# Minibinder mutations against Chloroflexia phospholipase D

The target was phospholipase D from Chloroflexia, possibly a single domain of it.

Target sequence: MTVGVLTLLIAQAQREIVIAAPFLQADQGLSRPPLSDALEAALVRGVHIYIASTGAALQTIKISSKSEHYRAQIHLYQPQTNIDDAHRLGSHAKFCIADGEQAYIGSANLTRPGLGEHLELGVLVEGALAQQVQSFWKHLLDIGFFVPVN

Starting binder sequence: MSEEEREEDERVERIYEALVELIKEIREELREVLEDGDEEEVREKFRELLENAIEELAPKLSDVPNSRLRLYLNFNGEELEAEADIN

Here is the predicted structure of the unmutated complex.
């Protein structure tokens, strides 16, 4: 599980955090400790949180009991319905970006008997490469792959 | 859209896809060691795979300077990490 890496990224963010998991039906643990605690602390710091996931997952996300106080800092997105590019652009990975300076890209879980659900692989990138992952996020917004949820 | 905007869009997609392909390649190669290897063999193979993948990835990312890449593997509840610089 990549929860430890995600928690560290969120805890280190000072301006913004992006969490994208566009084709998973669950909240990805964002409503439970340790991730929910890290997200709430980020809101207290003034961090803007961008979450891109399915509409079903977004309906269940509760990262702060005081979410109304932080409404201007929380930005929710979902993939546009019937996007043919879903198979090409982002259906296979999830990512998290902190301040455009660190980015984590996770793989799908292995499903092999005996080892599948306990083997997860991800890559953390920093520097110019992290900025490129940030540009990919903005690209997905620019082409309408993700649309705001209000 | 201008040609510059189209080229930047293609570059951004290429770089992201290269990172995803890196992860897929390492995962596939680790599968073979995981069948018969003990924890130390998995750790050593993981480090080897990172170094090889960086050498293969670097030409595809030649226009992205001064970057650090760190791989995380969760194996039987333990997190393993290996680190390398690109360019």

All structures and effects on binding described here were predicted by a model, not measured in a laboratory.

## Trial 1: Threonine in place of Asn76

Threonine in place of binder loop residue Asn76 was computed to be neutral. Asparagine had shared a backbone hydrogen bond with the target's His118, whereas threonine made no lasting contact, so that bond seemed dispensable. The starting design remained the running best.

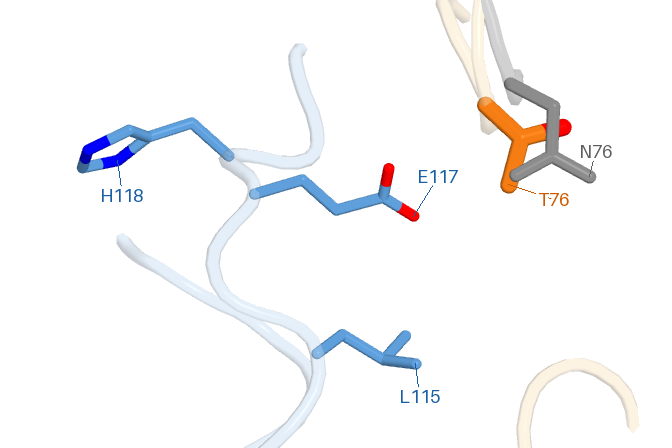
Threonine in place of Asn76 near Leu115, Glu117 and His118, with the old side chain gray, the new one orange and target residues blue. Dashes in these pictures mark polar contacts in a single prediction; some don't hold up in repeat predictions, and the text doesn't count them.

## Trial 2: Glutamate in place of Arg31

Glutamate in place of Arg31, in the binder's first helix, was expected to help and was carried forward. Arginine had no stable partner. Glutamate hydrogen-bonded to the target's Thr111 and touched Leu115, while binder Glu35 gained a salt bridge to target Arg112. Reversing the charge may have suited the surface around that arginine.

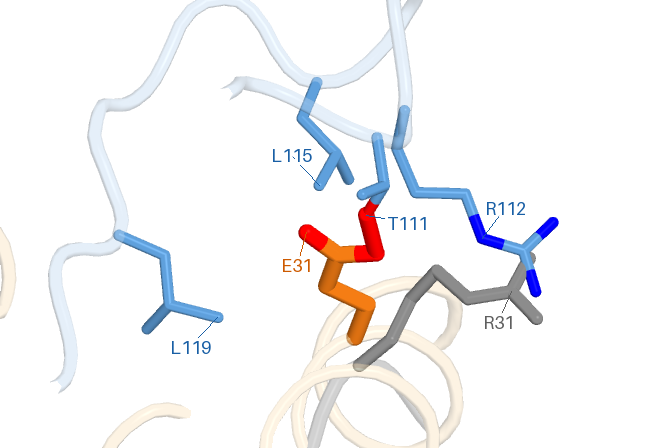
Glutamate in place of Arg31, with target Thr111, Arg112, Leu115 and Leu119.

## Trial 3: Leucine in place of Val20

With leucine in place of Val20 in the first helix, predicted binding was essentially unchanged. Both hydrophobic side chains rested against the target's His92. The contacts just gained with target Thr111 and Arg112 disappeared at no evident cost, and valine stayed.

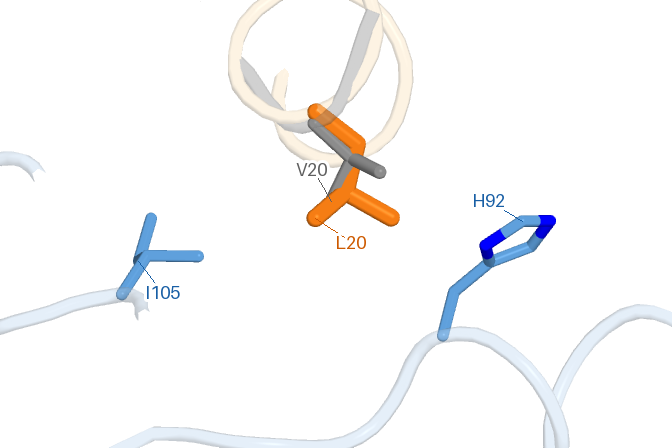
Leucine in place of Val20, with target His92 and Ile105.

## Trial 4: Glutamate in place of Arg70

Glutamate in place of Arg70, on the binder's first strand, was computed to be unfavorable and was dropped. Backbone pairing with the target's Leu124 survived, but a salt bridge to its Glu126 gave way to neighboring negative charges, which probably repelled each other. Binder Glu31 also lost target Thr111.

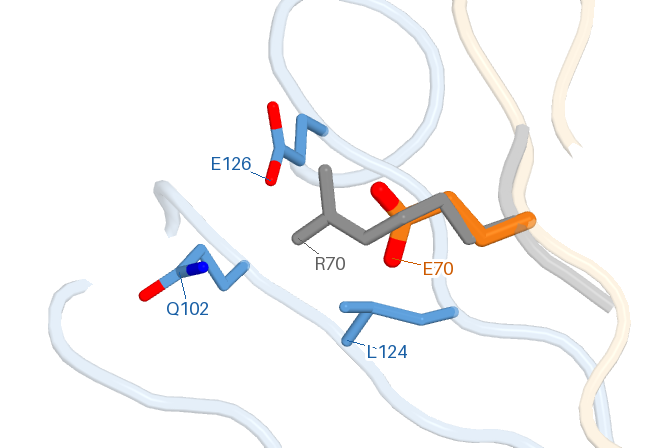
Glutamate in place of Arg70, with target Gln102, Leu124 and Glu126.

## Trial 5: Methionine in place of Leu34

Methionine in place of Leu34 in the first helix was expected to hurt, so leucine stayed. The side chain's contact shifted from the target's Leu115 to Leu119, while binder Leu71 and Glu31 lost target Leu121 and Thr111, respectively. A flexible, unbranched chain may have fitted this hydrophobic patch less snugly.

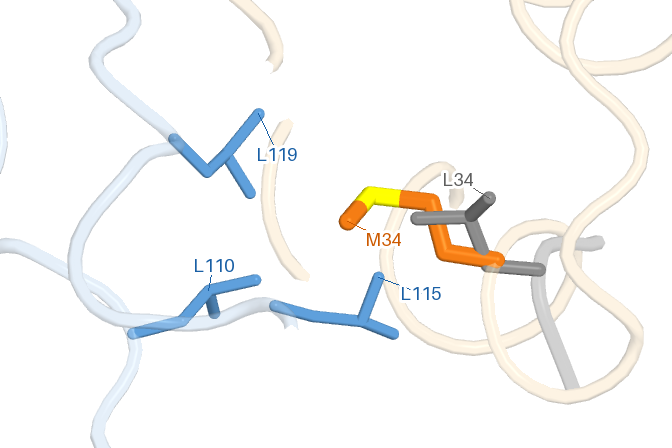
Methionine in place of Leu34, with target Leu110, Leu115 and Leu119.

## Trial 6: Tryptophan in place of Ile26

The computed effect of tryptophan in place of Ile26, also in the first helix, was unfavorable, and it was discarded. Both residues met only Leu121 on the target. Binder Tyr16 gained target Leu89, but binder Pro65 and Glu31 lost Ala128 and Thr111. These scattered changes suggested that the bulky ring had nudged the binder's position.

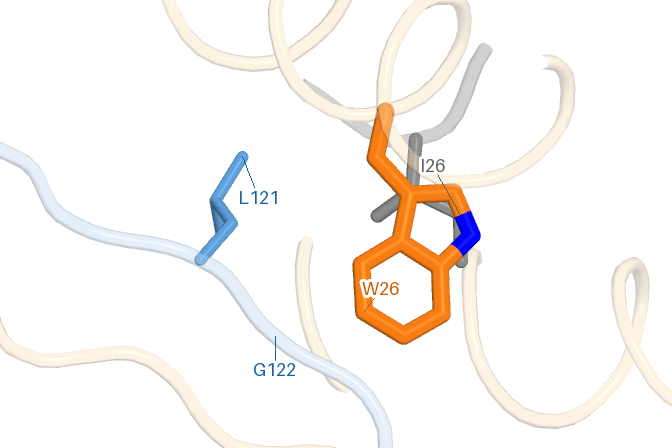
Tryptophan in place of Ile26, with target Leu121 and Gly122.

## Trial 7: Tyrosine in place of Arg11

Tyrosine in place of Arg11, early in the first helix, was expected to make little difference and was not kept. Arginine had hydrogen-bonded to the target's Gln132, which tyrosine only grazed, and binder Glu31 again left target Thr111. Neither contact appeared essential.

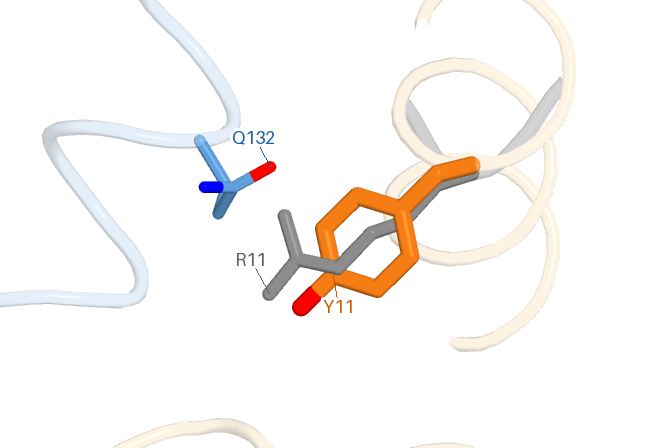
Tyrosine in place of Arg11, with target Gln132.

## Trial 8: Glutamine in place of Val12

Glutamine in place of Val12 in the first helix was computed to be unfavorable, and valine was retained. Both lay against the target's Ser135 and Phe136. However, binder Glu13 lost its salt bridge to target Arg88 and hydrogen bond to His139, touching Phe136 instead. The longer, polar chain may have disturbed its neighbor, and a new contact between binder Leu19 and target Val125 did not compensate.

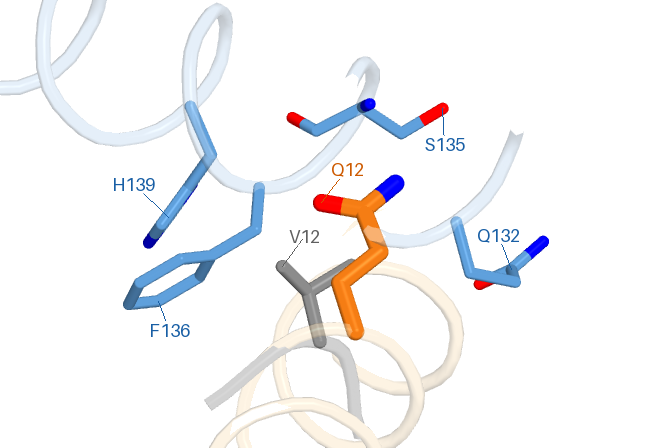
Glutamine in place of Val12, with target Gln132, Ser135, Phe136 and His139.

## Trial 9: Valine in place of Ile15

Valine in place of Ile15 in the first helix was expected neither to help nor to hurt. The shorter side chain still reached the target's Gln132, suggesting that the extra carbon mattered little. Binder Glu31 lost target Thr111, and the running best stood.

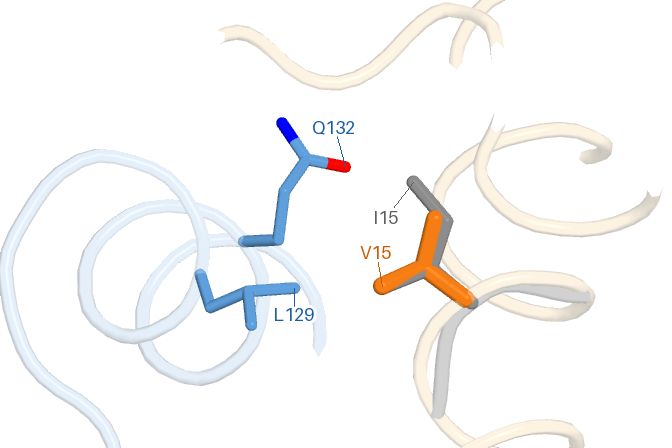
Valine in place of Ile15, with target Leu129 and Gln132.

## Trial 10: Methionine in place of Tyr16

Methionine in place of Tyr16 in the first helix was expected to hurt and was left behind. Tyrosine had nestled among the target's His92, Phe95, Ile105 and Phe136, hydrogen-bonding to the His92 backbone. Methionine kept Ile105 and Phe136 and reached Val133, but lost the rest, probably for want of a ring and hydroxyl. Binder Arg11 and Glu31 also lost their hydrogen bonds.

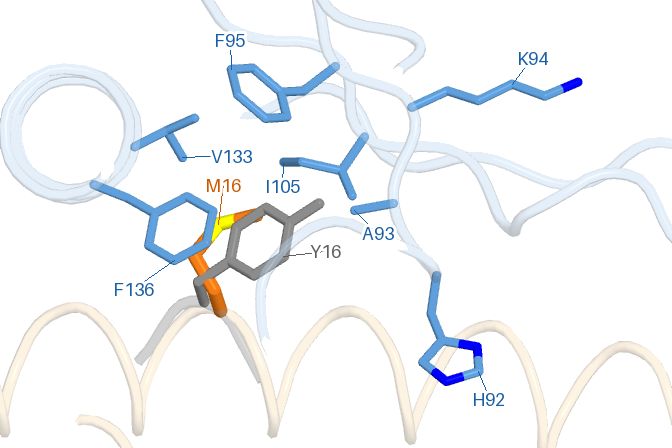
Methionine in place of Tyr16, with target His92, Phe95, Ile105, Val133 and Phe136.

## Trial 11: Phenylalanine in place of Leu61

Phenylalanine in place of Leu61, in the binder's second helix, was computed to be favorable and joined Glu31 in the running best. Leucine had no consistent contact in the preceding design, whereas the larger ring reached the target's Leu129. That hydrophobic contact apparently outweighed the loss of binder Asp9's hydrogen bond to His139, Glu31's to Thr111, and Val64's contact with Ala128.

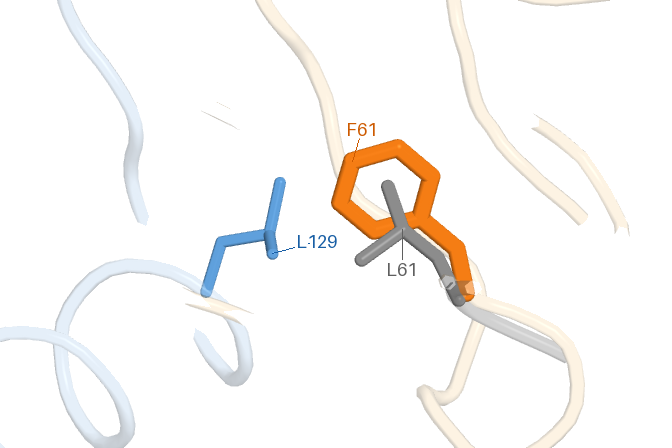
Phenylalanine in place of Leu61, with target Leu129.

## Trial 12: Isoleucine in place of Leu34

Isoleucine in place of Leu34 was computed to be neutral and was not adopted. Leucine now only brushed the target's Leu119, while isoleucine met both Leu115 and Leu119. Binder Arg70 regained its salt bridge to target Glu126, and binder Arg27 lost contact with Leu119. Branching may explain why isoleucine was tolerated where methionine was not.

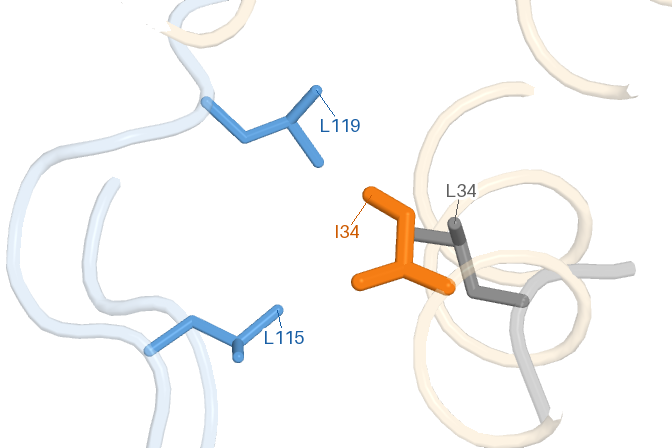
Isoleucine in place of Leu34, with target Leu115 and Leu119.

## Trial 13: Valine in place of Ile15

Now alongside Phe61, valine in place of Ile15 again had no appreciable computed effect. Contact with the target's Gln132 persisted, and binder Val64 recovered target Ala128. Either branched side chain seemed adequate, and isoleucine stayed.

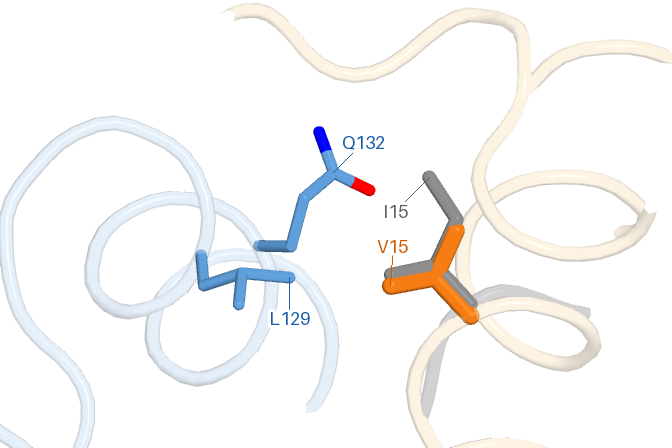
Valine in place of Ile15, with target Leu129 and Gln132.

## Trial 14: Lysine in place of Glu39

Little change was expected from lysine in place of Glu39 in the second helix, and it was set aside. Glutamate had no steady partner, but lysine formed a salt bridge with the target's Glu117, and binder Arg70 paired with Glu126. Binder Arg27 meanwhile lost target Ser107 and Leu119, possibly offsetting those gains.

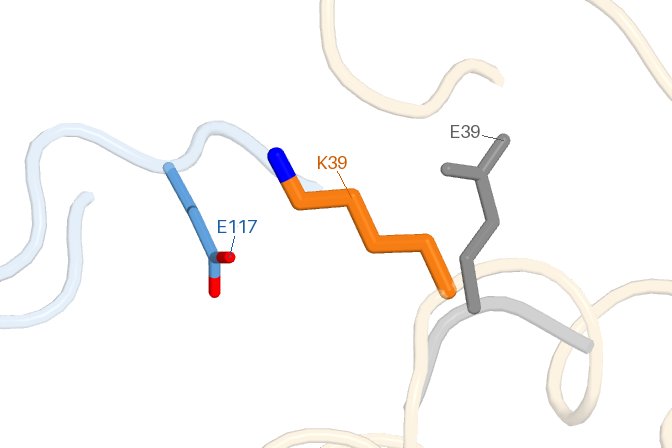
Lysine in place of Glu39, with target Glu117.

## Trial 15: Isoleucine in place of Tyr72

On the first strand, isoleucine in place of Tyr72 was computed to be neutral and was not kept. Both residues touched the target's Val5 and Leu124 and paired with the Gly122 backbone, so a ring seemed unnecessary. Binder Phe46 gained target Leu121, while binder Arg27 again lost Ser107 and Leu119.

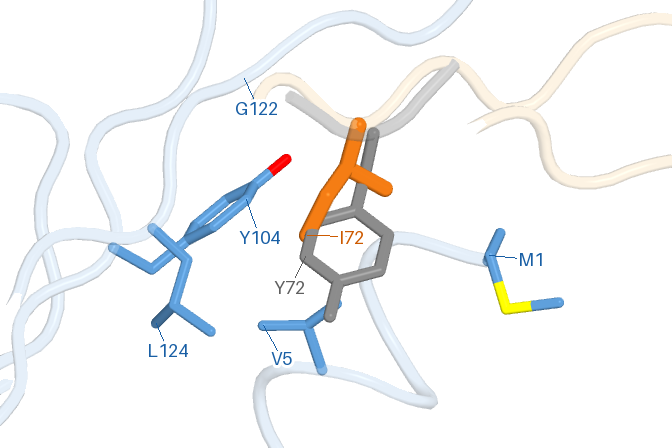
Isoleucine in place of Tyr72, with target Val5, Gly122 and Leu124.

## Trial 16: Tyrosine in place of Ile23

Tyrosine in place of Ile23 in the first helix left predicted binding about level, so isoleucine remained. Tyrosine kept the target's Ser107, Leu121 and Val123, traded Ile105 for Gly106 and Gly122, and hydrogen-bonded to Ser107 and the Leu121 backbone. Binder Arg70 regained target Glu126, but binder Arg27 lost Ser107 and Leu119, and Leu69 lost Val123. Gains and losses may have canceled.

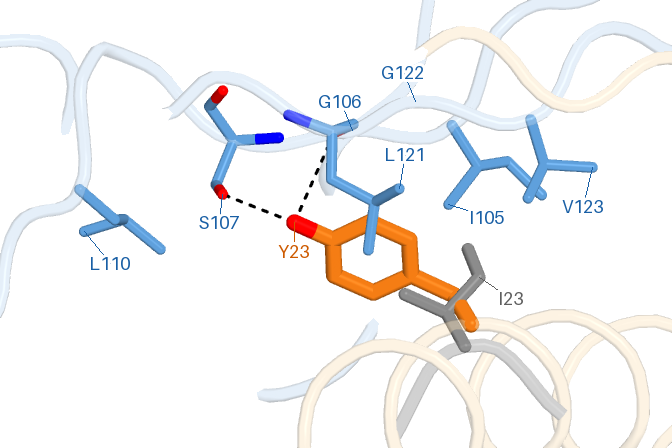
Tyrosine in place of Ile23, with target Ile105, Gly106, Ser107, Leu121, Gly122 and Val123.

## The final design

The best design overall carried glutamate in place of Arg31 and phenylalanine in place of Leu61. Its predicted binding was far better than the starting design's, with a confidently modelled interface. Glu31 no longer held a steady target contact, so its benefit was not fully explained by the contacts.

Final binder sequence: MSEEEREEDERVERIYEALVELIKEIREELEEVLEDGDEEEVREKFRELLENAIEELAPKFSDVPNSRLRLYLNFNGEELEAEADIN

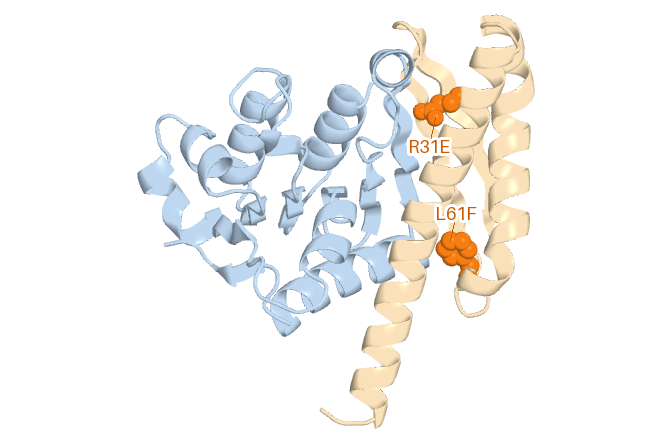
The final complex, with the target pale blue, the binder pale orange and the mutated side chains as orange spheres.

## What the predictions favored

The modelled interface rested on the binder's first helix and on its first strand, which paired through Arg70, Tyr72 and Asn74 with the target's Leu124, Gly122 and Glu120.

Along the helix, the predictions favored small, nonpolar valine at binder position 12 against target Phe136, tyrosine at 16 by His92 and Phe95, and branched hydrophobic residues at 26 and 34 by Leu121 and Leu119. They also favored an acidic residue at 31, near target Arg112, arginine at 70 near Glu126, and an aromatic ring at 61 against Leu129. Binder positions 11, 15, 20, 23, 39, 72 and 76 tolerated the alternatives tried, and extra polar contacts did not reliably bring a predicted gain.

The choices to avoid, by these predictions, were glutamine at 12, methionine at 16 or 34, tryptophan at 26, and a negative charge at 70 facing the target's Glu126.